# A nanobody against a cadherin-like domain

Target, a cadherin-like domain-containing protein from Flavobacteriaceae: MTVTPVTDDLEDLDENLTTSEDVTLTGDLFDNLTDADSSSHTLTGATVDANGDGTATVLPLGVATALTDAAGNPIGDITVNADGSFEFDPAPNYNGPVPTVGYDIVDNNDPTDVDSSMLDITVTPVTDDLEDFR

Starting nanobody (VHH): QVQLQESGGGLVQPGGSLRLSCAASGRTELFFLMSWFRQAPGKEREFVATASWDGDITFYADSVQGRFTVSRDNAKNTVYLQMNSLKPEDTAVYYCAIYIGFGERGRYDYWGQGTQVTVSS

A model of the two together, with the target as the first chain:
């Protein structure tokens, strides 16, 4: 992440995250904001290609939404919340990319200061070493 | 390709109420923020209120908090501004604006032509 001087402009860096097959991923989309320490923020909208047809549609906030590929095979469930928290629960045995979640953020102290960013998740295959036998 | 049409402005006495409407047409499926701004003569345009897609998330300028209520009806692609306890300093042209999200710009993409609100005895 690049640290910038304090400005009125809100900047969020795109999120590129990885989880293991069958491991729920949680996080906070506000962790990488360039202005995070100076004000509070709200996530005001999100989109995702939920059915693999190449078209992103509105992702309801606070609701677990099932994601599938174009053939209808499950990818997992995604929940994105107005407080910037999110959860992705991979479908059983799924590995590979998760459809990109686009989202918008507003500075609660300056609602004209808005920005857009992306969340990309990749699910990696589980190996025996990932069971923490060591 | 989005057009915005404001309505509901007019002349009202101090302490009165008005309800503004802004109907959006065109490609409307990703209107994440629908907002009201105003511009009084000789002043810069200022933020008034905004509502998120589902209407559950709202923001207000300090000067209107508690007096104005923003709401939206996504079936009609319309945002409303209920203005109560109006004061002469609320006199301005009120503009509707839309932030589409995931645009190439971190700013409001579309603006209406404005509707005049005048608060005078």
């Amino acid at each position: 992440m690049t640290v910038t001087p304090v400005t009125d402009d809100l900047e969020d860096l795109d999120e590129n995250l990885t989880t293991s097959e069958d491991v729920t991923l949680t996080g906070d989309l506000f962790d990488n904001l360039t202005d995070a320490d100076s004000s509070s923020h709200t996530l005001t909208g999100a989109t995702v290609d939920a059915n693999g047809d190449g078209t992103a549609t509105v992702l309801p906030l606070g609701v677990a939404t099932a994601l599938t590929d174009a053939a209808g095979n499950p990818i997992g469930d995604i929940t994105v919340n107005a407080d910037g928290s999110f959860e992705f629960d991979p479908a059983p045995n799924y590995n590979g990319p998760v459809p990109t979640v686009g989202y918008d953020i507003v500075d609660n102290n300056d609602p004209t200061d808005v920005d857009s960013s992306m969340l990309d998740i990749t699910v990696t295959p589980v190996t025996d070493d990932l069971e923490d036998f060591r | 390709q989005v057009q915005l049409q404001e309505s509901g402005g007019g002349l009202v006495q101090p302490g009165g109420s008005l309800r503004l409407s802004c109907a959006a047409s065109g490609r409307t499926e990703l209107f994440f923020l629908m907002s009201w701004f105003r511009q009084a003569p000789g002043k810069e345009r200022e933020f008034v209120a905004t509502a998120s897609w589902d209407g559950d998330i709202t923001f207000y300028a300090d000067s209107v908090q508690g007096r104005f209520t923003v709401s939206r009806d996504n079936a009609k692609n319309t945002v409303y501004l209920q203005m109560n306890s109006l004061k002469p300093e609320d006199t301005a042209v009120y503009y509707c604006a839309i932030y589409i999200g995931f645009g190439e710009r971190g700013r409001y993409d579309y603006w209406g032509q404005g509707t005049q609100v005048t608060v005078s005895s």

The site is a face of target strands spanning T42 to T47, G102 to V106 and V114 to M118, bordered by loops that carry V58 and P111. It mixes threonines and small hydrophobic residues with acidic ones such as D104, D113 and D115. The nanobody meets it with all three CDR loops and framework residues F37 and F47. Numbering runs sequentially along each chain, without an antibody scheme.

None of these binders has been made or tested, so all structures and binding effects are predictions. Each design is compared with the template, the best design up to that point.

## Position 99 and CDR2

What does Y99R do in the binder's CDR3?

Predicted affinity rises. The tyrosine lies against target D104 and V114 and hydrogen-bonds to S116. Arginine keeps the V114 contact and the hydrogen bond, reaches D115, and forms a salt bridge with D104. Bringing a positive charge to this acidic patch probably accounts for the gain. R99 enters the template.

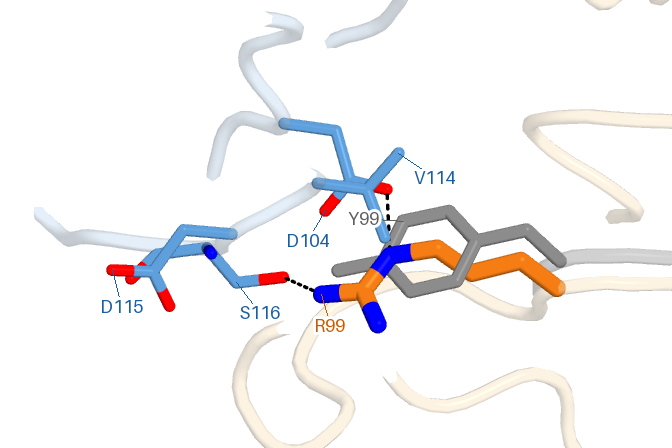
Y99R beside target D104, V114, D115 and S116, with the old side chain gray, the new one orange and target residues blue. Each close-up shows one of several predicted models, with close polar atoms joined by dashes; some don't hold up in repeat predictions, and the text doesn't count them.

How does the binder fare with I57T in CDR2 together with R99N?

The pair is strongly disfavored by the calculation. In the template, I57 rests on target T42 and T44, while R99 pairs with D104. Threonine offers less hydrophobic surface, and asparagine is short and uncharged. The variant yields no reliable bound structure, so its contacts are unknown and neither edit can be singled out.

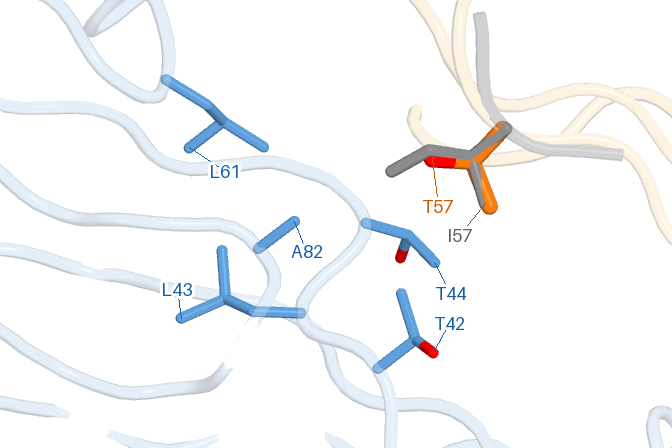
I57T, with the variant laid onto the template's pose, near target T42, L43, T44, L61 and A82.

And if F59W in CDR2 accompanies R99T?

Predicted affinity falls sharply. Binder F59 sits among target T42, V106, N108 and P111, where a larger ring may be hard to fit, and threonine at 99 cannot make a salt bridge. Both explanations are tentative, because the model cannot place this binder with confidence. The template is unchanged.

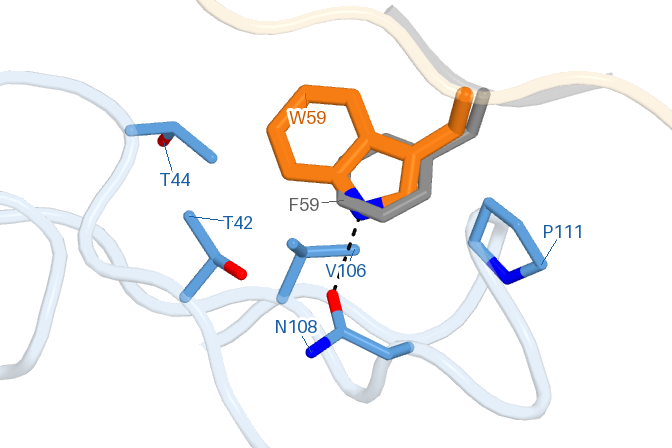
F59W among target T42, T44, V106, N108 and P111.

## Around the target's T42 to T47 strand

What comes of combining F32L in CDR1 with S52N in CDR2?

The predicted effect is positive. Binder F32 covers target G45, A46, T47 and D104, whereas leucine only grazes T47 and D104. Binder S52 simply rests against target T44, and asparagine adds a hydrogen bond to that residue's backbone. The new bond may outweigh the lighter packing, although the edits are not tried separately. Both are carried forward.

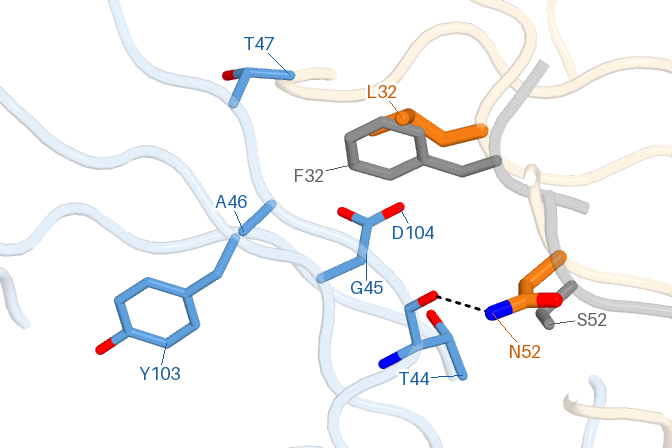
F32L and S52N beside target T44 to T47, Y103 and D104.

What happens when F59W is paired with G103D in CDR3?

This combination is predicted to impair binding severely, and no dependable complex emerges. Binder G103 lies at the edge of target D115 and S116, so an aspartate could bring like charges together. Tryptophan could also disturb the fit of F59 against target V106 and P111. Both designs containing W59 do badly, but each has another edit that could be responsible.

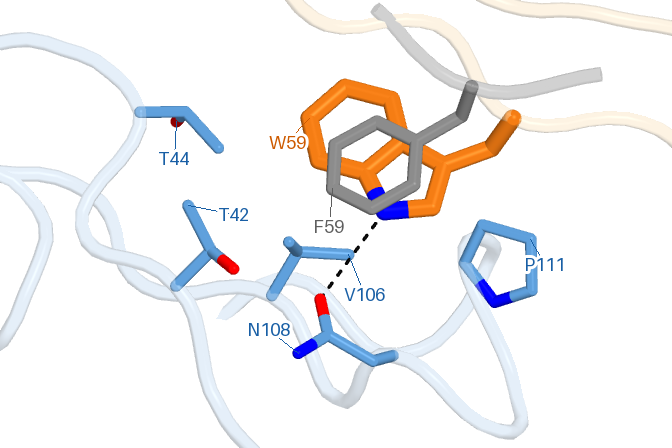
F59W, from the design with G103D, near target T42, T44, V106, N108 and P111.

How do N52M and W53L work out in CDR2?

The calculation disfavors them by a wide margin. Methionine's side chain cannot reproduce the hydrogen bond from binder N52 to the target's T44 backbone, and leucine removes the broad ring that W53 sets against target V58. Either loss could matter, but the new pose is too uncertain to tell. The template keeps N52 and W53.

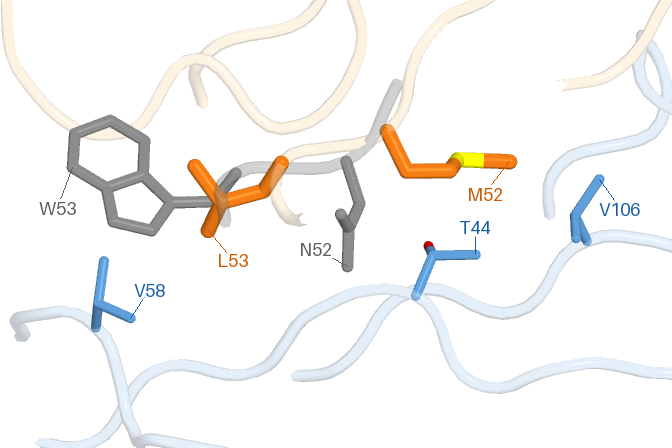
N52M and W53L near target T44, V58 and V106.

## Along CDR3

Does G101A in the binder make a difference?

Predicted affinity is essentially unchanged. Glycine only brushes target D104 and S116, and alanine makes similarly faint contact with T47. There seems to be room for a methyl group but little for it to grip, and G101 stays.

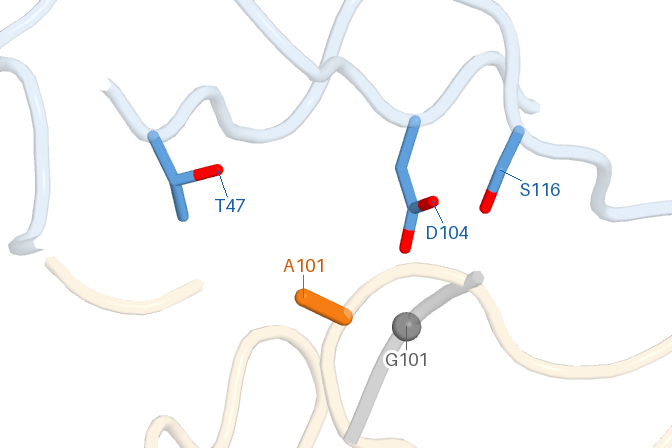
G101A near target T47, D104 and S116.

What about R99K together with R105H?

The predicted effect is negative. Lysine retains the contact with target V114 and the hydrogen bond to S116, but lacks the D104 salt bridge despite its positive charge. At binder position 105, arginine's salt bridges to target D35 and D113 give way to histidine's hydrogen bonds with D115 and the S116 backbone. Binder F102 also loses its backbone hydrogen bond to S116.

The new bonds apparently do not make up for those lost, though the cost cannot be divided between the edits. Both arginines remain in the template.

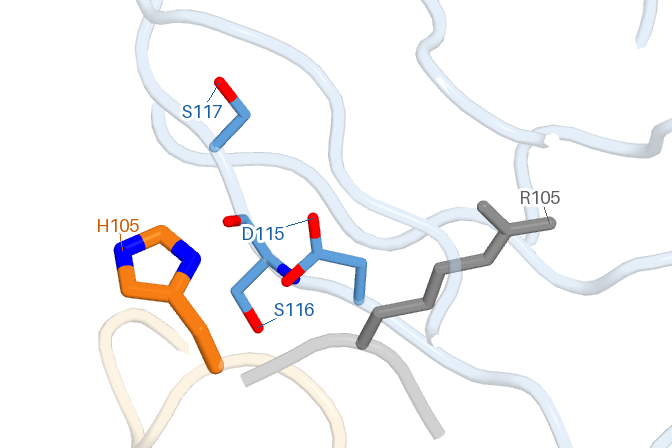
R105H, with the old binder laid onto the new pose, beside target D115, S116 and S117.

What is the effect of G103S in the binder?

It is favored by the calculation. Where glycine makes only glancing contact with target D115 and S116, serine forms a hydrogen bond to S116 through its own backbone. Since glycine has the same backbone groups, the benefit may come from serine restraining the loop in a suitable shape. S103 joins the template.

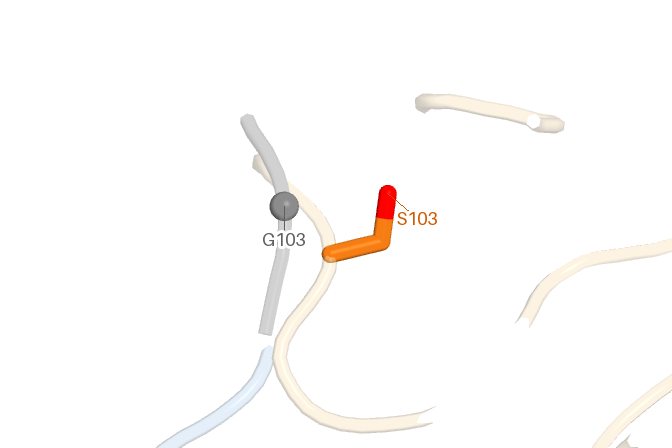
G103S, with no target residue close enough to be drawn.

## The tip of CDR2

How does the binder respond to W53Y with D56K?

Together they are predicted to improve binding. Tryptophan rests on target V58, while tyrosine contacts G45, V58, P60 and L61 and hydrogen-bonds to the L61 backbone. Neither aspartate nor lysine at binder position 56 touches the target consistently. The contacts point toward tyrosine, but replacing a negative charge with a positive one could also help at a distance on so acidic a target. The template takes both edits.

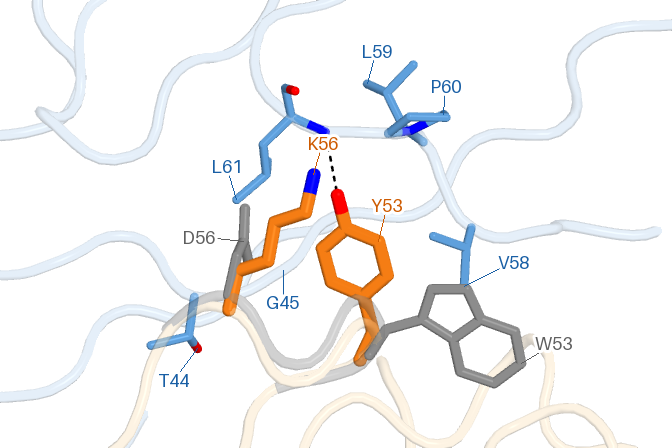
W53Y and D56K, with target T44, G45 and V58 to L61.

## CDR3 between target T47 and D113

What does R99S do on its own?

Predicted affinity falls steeply. Serine scarcely reaches target D104, giving up arginine's salt bridge there, its packing on V114 and its hydrogen bond to S116. Binder R105 loses its salt bridge to target D113 as well. This single edit suggests that R99 both grips the target and helps position the rest of the loop, and it stays in the template.

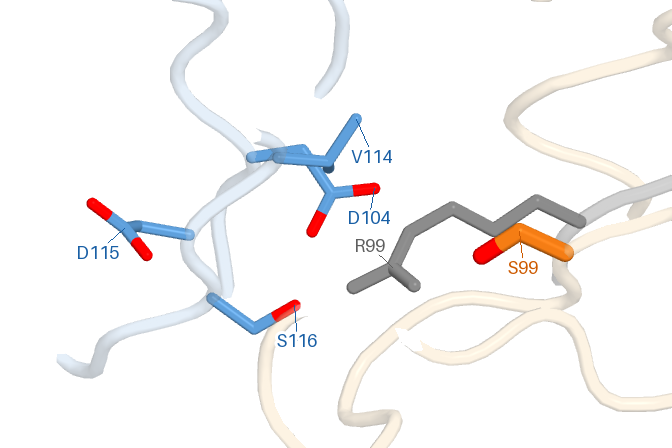
R99S beside target D104, V114, D115 and S116.

What follows from G101Q in the binder?

The predicted effect is about neutral. Glycine merely skims target S116, whereas glutamine hydrogen-bonds to T47, D104 and the G102 backbone. Binder R99 and F102 pick up contacts with target D115 and S117, respectively. However, R99 loses its D104 salt bridge, and binder L32 and F59 slip off target G45 and N108. Gains and losses seem to cancel, and the edit is not kept.

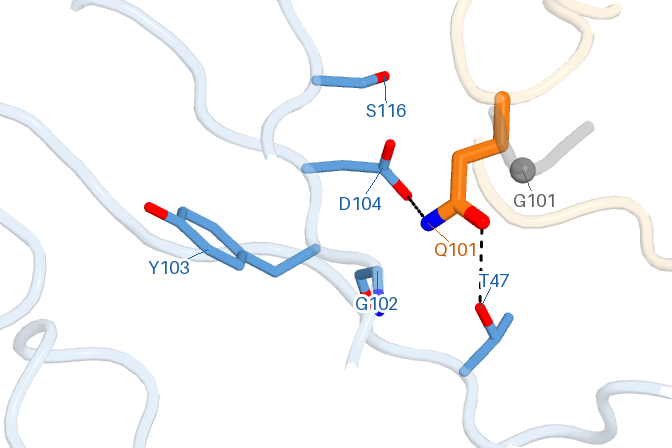
G101Q among target T47, G102, Y103, D104 and S116.

Where do R99L and R105P lead?

They are predicted to impair binding greatly. Leucine lies against target D104 without pairing with its charge. Proline only grazes target V114 to S116, losing R105's salt bridge to D113 and its backbone hydrogen bond to D115; proline has no backbone NH to donate. Binder S103 loses its bond to target S116, and L30 and Y53 lose some packing. Either edit could drive this wider loosening, and neither is retained.

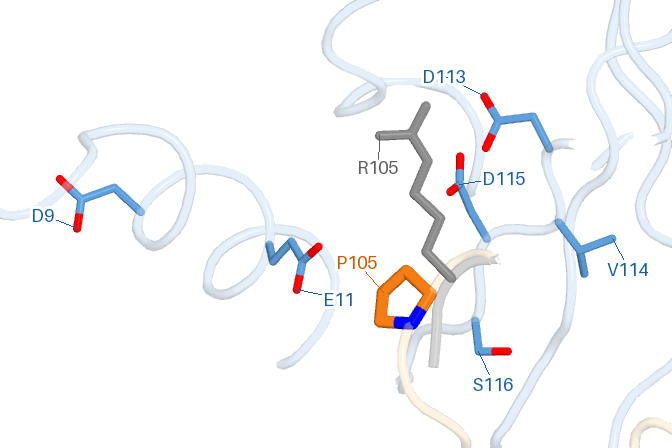
R105P near target D9, E11 and D113 to S116.

How does F102R in the binder compare?

Predicted affinity holds roughly level. Both side chains lie against target G102 and M118. Arginine adds hydrogen bonds to target T47 and the backbones of T47 and T100, and its own backbone bonds to S116. The contacts do not explain why this brings no clear gain. F102 stays.

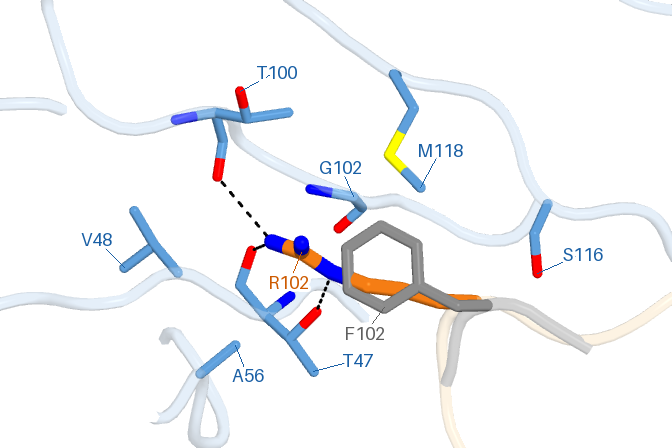
F102R beside target T47, T100, G102, S116 and M118.

## CDR1 beside target V114

What does L33E do in the binder?

The predicted effect is strongly negative. Leucine makes hydrophobic contact with target V114, while glutamate puts a negative charge close to D104. Binder L30 also comes away from target T47 and T57, and Y53 from G45. Repulsion and lost packing are the likely causes, and the template keeps L33.

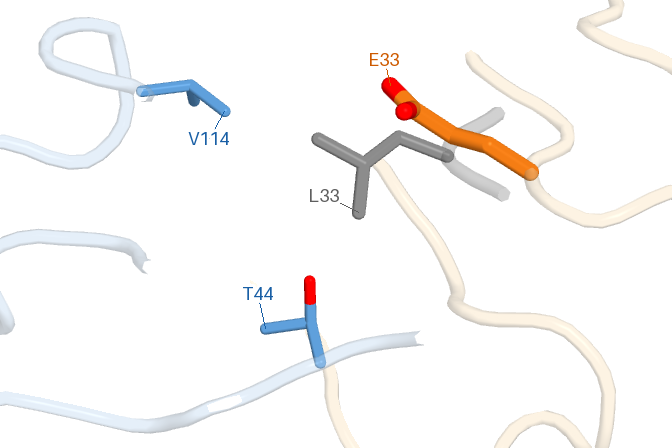
L33E near target T44 and V114.

## The assembled interface

The best design overall carries F32L, S52N, W53Y, D56K, Y99R and G103S. It is predicted to bind far better than the starting nanobody, with a confidently modelled interface.

Its sequence: QVQLQESGGGLVQPGGSLRLSCAASGRTELFLLMSWFRQAPGKEREFVATANYDGKITFYADSVQGRFTVSRDNAKNTVYLQMNSLKPEDTAVYYCAIRIGFSERGRYDYWGQGTQVTVSS

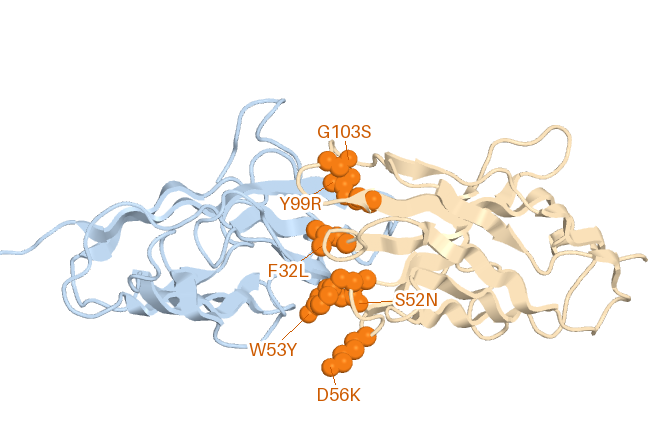
The whole final complex, with the target pale blue, the binder pale orange and side chains that differ from the start as orange spheres.

What does this target want from a binder?

The predictions favor long, positively charged side chains facing the target's acidic patch: binder R99 at D104 and, on evidence from paired edits only, R105 at D113. They also favor a CDR3 backbone that hydrogen-bonds along the target strand, with binder G106, R105 and S103 meeting V114, D115 and S116.

Elsewhere, the preferred design uses hydrophobic side chains: binder L33 on target V114, L30 and L32 around T47, F47 on P111 and T112, and I57 and F59 over T42 and T44. Binder N52 and Y53 add polar groups that reach the target backbone at T44 and L61. Binder positions 101 and 102 tolerate the changes tried, but extra hydrogen bonds there bring no clear predicted gain.

The calculations argue most directly against a short side chain at binder position 99 and an acidic one at 33. F59W, G103D, R105P and the N52M and W53L pair also warrant caution, though they appear only in combined edits.